How does a binder grip a surface where greasy side chains sit right beside charged ones? The target is a UPF0033 domain-containing protein from Gammaproteobacteria, and its largely helical site mixes leucine, isoleucine and proline with lysine, aspartate and glutamate. A binder has to cover the nonpolar parts without stranding the charges.

Target sequence: MVDDWHLEIDVVGLRCPLPVLKLKKRIEPLQPGSMVRLFTNDPTTLKDVPAYCEIAGHSLLSLQSSDPPYEFLIRTAGKT

Starting binder, a nanobody (VHH) of 121 residues: QVQLQESGGGLEQPGGSLRLSCATSGVIDSLSGVGWYRQAPGKQRELVATFFYSGSRLYADFVEGRFTISRDNAKNTVYLQMNGLRPEDTAVYYCHALSFSAERLTFSDYWGQGTQVTVSS

Co-folded model of the target and the binder:
């Protein structure tokens, strides 16, 4: 159990493009440096989520991609 | 390994339209996104729009609904439809492709040669 600025987003069961769209919607209003843990099952997220993070400026800190559910740990950037 | 061929730039009047094309070839199954950046003289290269592998799209704020990115999968081509052109849109537009290595948590960037868009002032 963590307090402060921890957000978990569970999109297991959703298929493209819904996981990235939901991530984008949930992450946009967060303060810079917020920590987000994302769970997915759609293998397209292994391409989309890292690309979204890189283009939008968020840091992908870790990725568990061996077996579903896949787990992404993301640190948000502020709006620039 | 990934080749990008841009086309569609040119000279236009304010309020006009252009459509840019970026054909991708080579080892393209690894691509996580294809899109456009622009660079005006004396400025840093900046994002315009990206089309992600799954079909999600991202636009820079300055686009303000004027540009639309789309993809034709049969042709492996990404398009940027540019409407409502303004003099400040004058820049070289570069196609950009991004691939991701999950093993290393690293990205590889691929860039086209650029196509000039000029909007008269």
């Amino acid at each position: 159990m963590v307090d402060d600025w921890h957000l978990e987003i569970d999109v297991v069961g959703l298929r493209c493009p819904l996981p990235v769209l939901k991530l984008k919607k949930r992450i946009e209003p967060l303060q810079p440096g917020s920590m987000v843990r994302l769970f997915t099952n759609d293998p397209t997220t292994l391409k989309d989520v890292p690309a979204y993070c890189e283009i939008a400026g968020h840091s992908l800190l870790s990725l568990q991609s061996s077996d579903p559910p896949y787990e992404f740990l993301i640190r948000t950037a502020g709006k620039t | 390994q990934v080749q990008l061929q841009e086309s569609g730039g040119g000279l236009e009047q304010p309020g006009g339209s252009l459509r840019l094309s970026c054909a991708t070839s080579g080892v393209i199954d690894s691509l996580s996104g294809v899109g456009w950046y622009r660079q005006a003289p004396g400025k840093q290269r900046e994002l315009v729009a990206t089309f992600f592998y799954s079909g999600s799209r991202l636009y820079a704020d300055f686009v303000e609904g004027r540009f639309t990115i789309s993809r034709d999968n049969a042709k492996n081509t990404v398009y940027l439809q540019m409407n409502g052109l303004r003099p400040e849109d004058t820049a070289v537009y570069y196609c950009h492709a991004l691939s991701f290595s999950a093993e290393r948590l690293t990205f590889s960037d691929y860039w086209g040669q650029g196509t000039q868009v000029t909007v008269s002032s």

Numbering runs sequentially along each chain, without an antibody numbering scheme. All structures and outcomes here are computed, from an assessment of the predicted interface, and none is measured. Each mutant is compared with the parent sequence, meaning the best design so far.

## Mutant 1

Q: The binder's Y53, in CDR2, lies against target T44 and K47, and its backbone hydrogen-bonds to D48. Does Y to H at position 53 make a better or a worse binder?

A: A worse one, by prediction, and it cannot be placed reliably on the target. The smaller, more polar ring may cover T44 and K47 less well. The parent sequence stays.

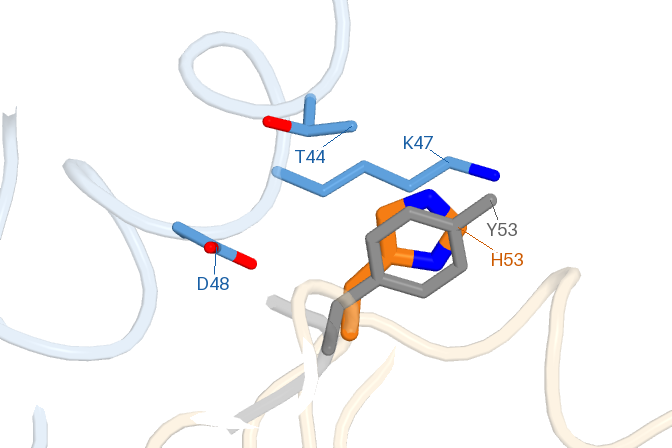
Y to H at position 53 beside target T44, K47 and D48, with the old side chain gray, the new one orange and target residues blue. These views use one predicted model apiece and draw its polar contacts as dashes; only those that persist from model to model count as bonds in the text.

## Mutant 2

Q: In CDR1, binder S32 touches target K47 and hydrogen-bonds to its backbone. Does S to E at position 32 reduce affinity?

A: Yes, predicted affinity falls sharply, and no dependable pose emerges. Glutamate might seem a natural partner for lysine, but it probably cannot replace a short hydroxyl bonded to the backbone. The swap is dropped.

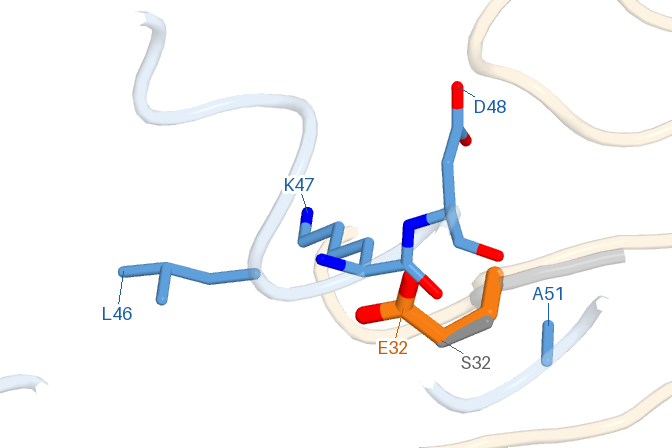
S to E at position 32, laid onto the parent's pose near target K47 and D48.

## Mutant 3

Q: Binder L98, in CDR3, rests on target A51, E54 and I55. Will L to I at position 98 let the binder engage more strongly?

A: No, about as strongly in the model. Of those partners, I98 keeps only E54, while binder F52, S54 and S56 gain contact with target D48, T44 and P17, respectively. The gains may offset the losses. The parent sequence keeps its leucine.

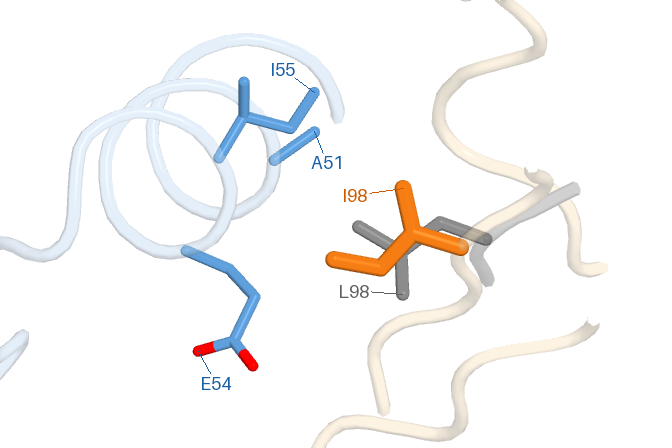
L to I at position 98, with target A51, E54 and I55.

## Mutant 4

Q: Binder S54, in CDR2, touches target C16 and hydrogen-bonds to D48 through both backbone and side chain. Does S to Q at position 54 weaken the interaction?

A: Yes, it is predicted to weaken greatly, leaving the binding geometry uncertain. Glutamine can donate hydrogen bonds, but its amide probably reaches too far to meet D48 as serine does. Serine stays.

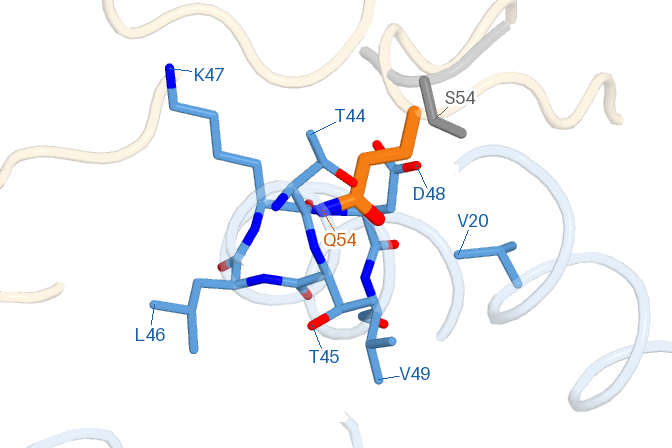
S to Q at position 54, laid onto the parent's pose near target V20, T44 and D48.

## Mutant 5

Q: This mutant combines S to D at position 32 with S to L at position 54, replacing serines that bond to target K47 and D48, respectively. Which binds more strongly, mutant or parent?

A: The parent is predicted to, by far, and the mutant finds no convincing placement. Both swaps remove a hydrogen-bond donor, so either could be responsible. Neither is kept.

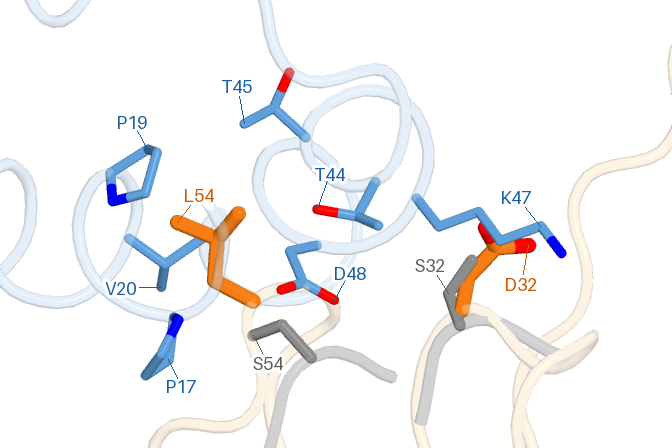
S to L at position 54 and S to D at position 32, laid onto the parent's pose near target P17, K47 and D48.

## Mutant 6

Q: Binder L58 in CDR2 touches target I55, and binder L98 touches A51, E54 and I55. Do L to W at position 58 and L to R at position 98 make a better or a worse binder?

A: A far worse one in the prediction, with no trustworthy complex. Arginine could in principle pair with E54, but extra bulk and charge around I55 may disrupt the nonpolar fit. The blame cannot be divided, and both swaps are discarded.

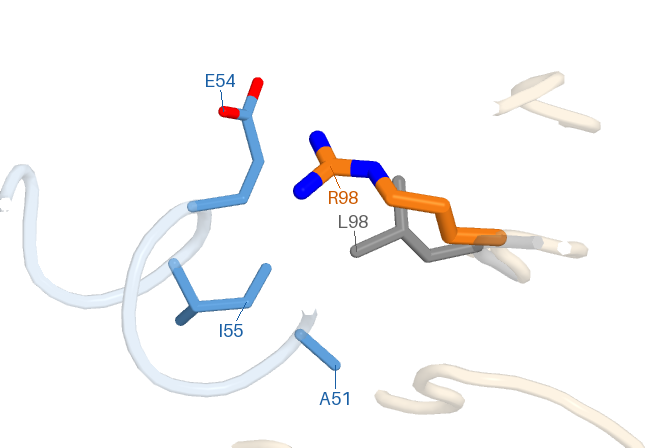
L to R at position 98, laid onto the parent's pose by target A51, E54 and I55.

## Mutant 7

Q: Does S to V at position 54, where the binder's serine meets target C16 and D48, reduce affinity?

A: Yes, computed affinity drops steeply, and the pose is unresolved. Valine is fairly small, but it is branched and offers the D48 carboxylate no side-chain hydrogen bond, which may explain the loss. The parent sequence stands.

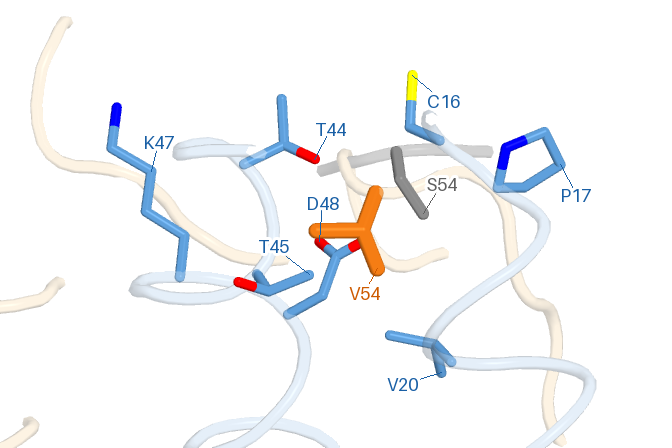
S to V at position 54, laid onto the parent's pose near target C16, P17 and D48.

## Mutant 8

Q: Will S to R at position 54, replacing the hydroxyl that bonds to target D48, let the binder engage more strongly?

A: No, much less strongly by prediction, and without a credible pose. An opposite charge is apparently not enough: arginine is probably too long to serve an aspartate this close to the binder's backbone. Serine remains.

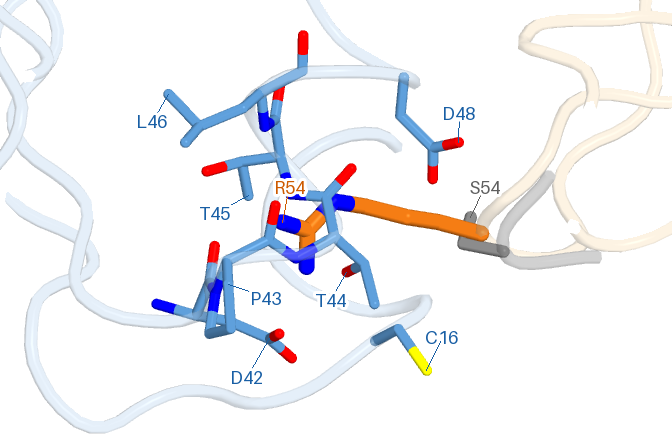
S to R at position 54, laid onto the parent's pose near target C16, T44 and D48.

## Mutant 9

Q: Binder S30, in CDR1, only grazes target K47, while binder L98 rests on A51, E54 and I55. Do S to D at position 30 and L to I at position 98 weaken the interaction?

A: No, the modelled interaction tightens, and this mutant becomes the parent sequence. D30 still only grazes K47, and I98 keeps A51 and E54. Binder F52 gains target V20 and D48, and binder S54 gains T44. Since I98 alone was neutral, D30 probably matters, alone or in combination, perhaps through attraction to the lysine.

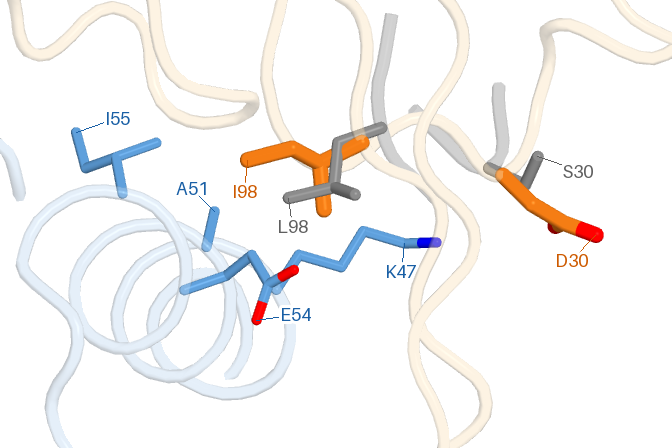
L to I at position 98 and S to D at position 30, with target K47, A51, E54 and I55.

## Mutant 10

Q: Binder F52, in CDR2, spans target V20, D48, A51, Y52 and I55. Which binds more strongly, the parent or a mutant with F to L at position 52?

A: The parent, by a wide predicted margin; the mutant's placement is unreliable. Leucine is nonpolar too, but probably cannot fill the space of a broad, flat ring. Phenylalanine is retained.

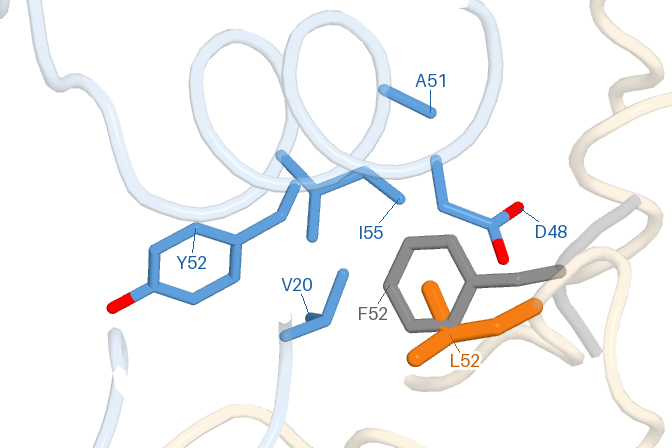
F to L at position 52, among target V20, D48, A51, Y52 and I55.

## Mutant 11

Q: Binder R57, in CDR2, just brushes target L21. Does R to W at position 57 make a better or a worse binder?

A: A much worse one, as computed, with no settled pose. So slight a contact does not explain the size of the loss. The swap is left behind.

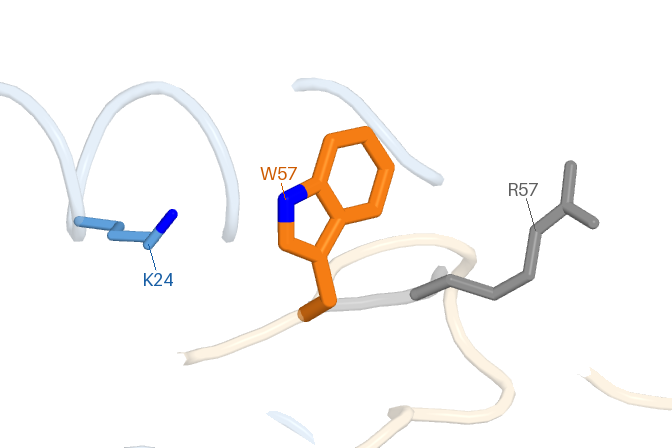
R to W at position 57, with target K24.

## Mutant 12

Q: Binder S56, in CDR2, touches target P17 and hydrogen-bonds to its backbone. Binder F100, in CDR3, covers P50, L60 and L63. Do S to R at position 56 and F to H at position 100 reduce affinity?

A: Yes, expected affinity falls heavily, and the complex cannot be modelled with confidence. Both swaps bring polar groups to largely nonpolar surfaces, so either may be at fault. Neither goes forward.

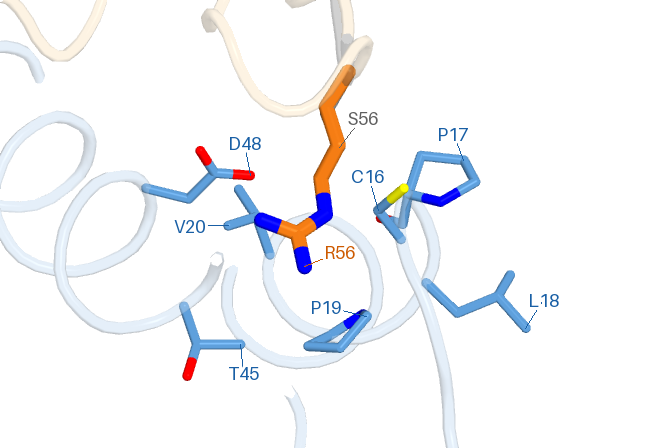
S to R at position 56, laid onto the parent's pose near target P17, V20 and D48.

## Mutant 13

Q: Binder I98 touches target A51 and E54, and binder F107, also in CDR3, touches P50 and E54. Will I to L at position 98 and F to Y at position 107 let the binder engage more strongly?

A: No, predicted engagement is about the same. L98 regains I55, and Y107 keeps the ring's contacts while adding a hydrogen bond to the P50 backbone. However, binder F52 loses V20 and D48, and binder S56 loses its bond to P17, perhaps cancelling the benefit. The parent sequence is unchanged.

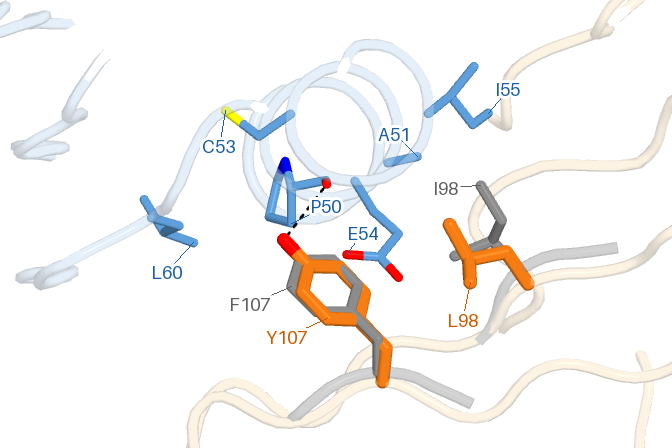
F to Y at position 107 and I to L at position 98, with target P50, A51, E54 and I55.

## Mutant 14

Q: Does S to F at position 56, where the binder's serine touches target P17 and bonds to its backbone, weaken the interaction?

A: No, the interaction is predicted to tighten, and this becomes the parent sequence. F56 gives up P17 and settles on target V20 and L21. Binder F52 loses V20, S54 loses T44 and I98 loses A51, but burying the nonpolar patch under a ring appears to outweigh these losses.

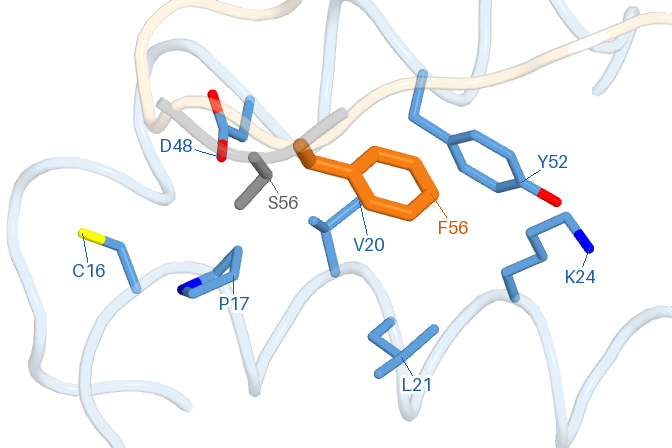
S to F at position 56, with target P17, V20 and L21.

## Mutant 15

Q: Binder S54 now touches target C16 and P17 and still bonds to D48, while binder F107 lies on P50 and E54. Which binds more strongly, the parent or a mutant with S to A at position 54 and F to Y at position 107?

A: The parent, by far in the prediction, and the mutant has no clear pose. Y107 was tolerated in mutant 13, so suspicion falls on alanine. It adds no bulk, which suggests that the serine hydroxyl itself matters. Both swaps are dropped.

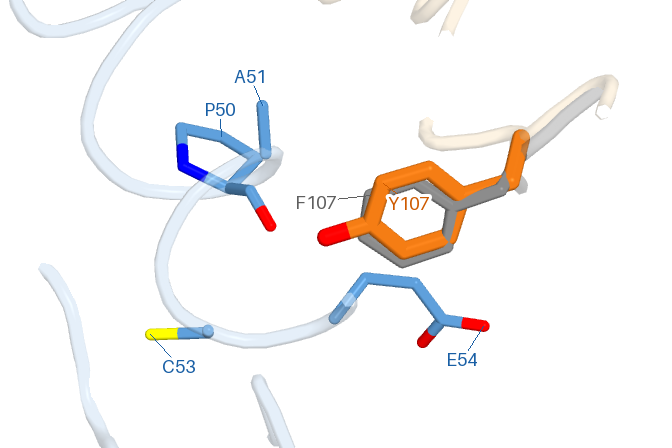
F to Y at position 107, laid onto the parent's pose by target P50 and E54.

## Mutant 16

Q: Binder Y53 still lies against target T44 and K47, with its backbone bonded to D48. In the current parent, does Y to H at position 53 make a better or a worse binder?

A: Neither; it is predicted to stay comparable. H53 preserves all those contacts. The same swap hurt in mutant 1, so the changes adopted since may steady the interface enough to tolerate a smaller ring. Tyrosine stays.

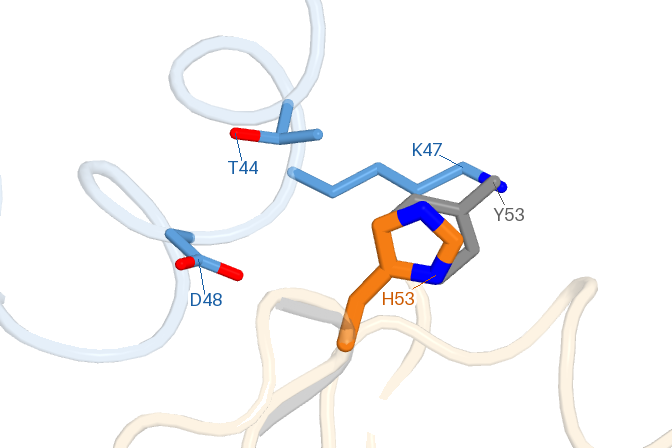
Y to H at position 53, with target T44, K47 and D48.

## Mutant 17

Q: Binder S54 meets target C16, P17 and D48, and binder F107 meets P50 and E54. Do S to Y at position 54 and F to I at position 107 reduce affinity?

A: Yes, modelled affinity decreases greatly, with no reliable arrangement. Tyrosine's hydroxyl probably sits too far out to replace serine's, and isoleucine may cover P50 poorly. Their effects cannot be separated, and neither is kept.

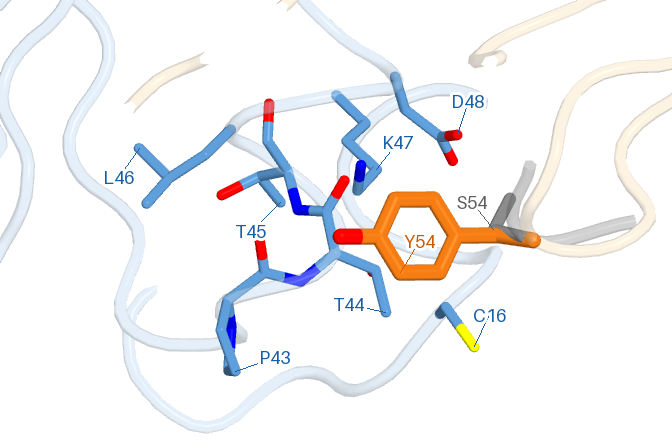
S to Y at position 54, laid onto the parent's pose near target C16, T44 and D48.

## What this target wants

The best design overall is mutant 14, which carries S to D at position 30, S to F at position 56 and L to I at position 98. It is predicted to bind far better than the start, with moderate confidence in the modelled interface.

Final sequence: QVQLQESGGGLEQPGGSLRLSCATSGVIDDLSGVGWYRQAPGKQRELVATFFYSGFRLYADFVEGRFTISRDNAKNTVYLQMNGLRPEDTAVYYCHAISFSAERLTFSDYWGQGTQVTVSS

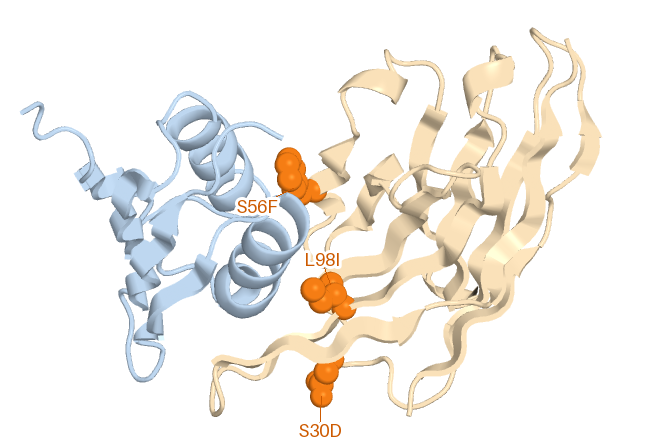
The whole final complex, with the target pale blue, the binder pale orange and side chains that differ from the start as orange spheres.

The predictions favor a precise polar anchor flanked by rings. The anchor is binder S54, hydrogen-bonded to target D48; every mutant that replaced it fared far worse. Binder F52 covers target A51, Y52 and I55, and binder F56 covers V20 and L21. Around target K47, the models favor a small serine at binder position 32, a ring at 53 (tyrosine is the safer choice) and aspartate at 30, which forms a salt bridge with that lysine in the final model.

In CDR3, leucine or isoleucine suits position 98, and phenylalanine or tyrosine appears to suit 107, over target P50 and E54. Binder F100 covers target P50, L60 and L63, though its role was never tested alone.

The predictions argue against replacing S54, putting an acid at binder position 32, trading F52 for leucine or placing tryptophan at 57. More tentatively, since these swaps came in pairs, they discourage arginine at 56 or 98, tryptophan at 58 and histidine at 100.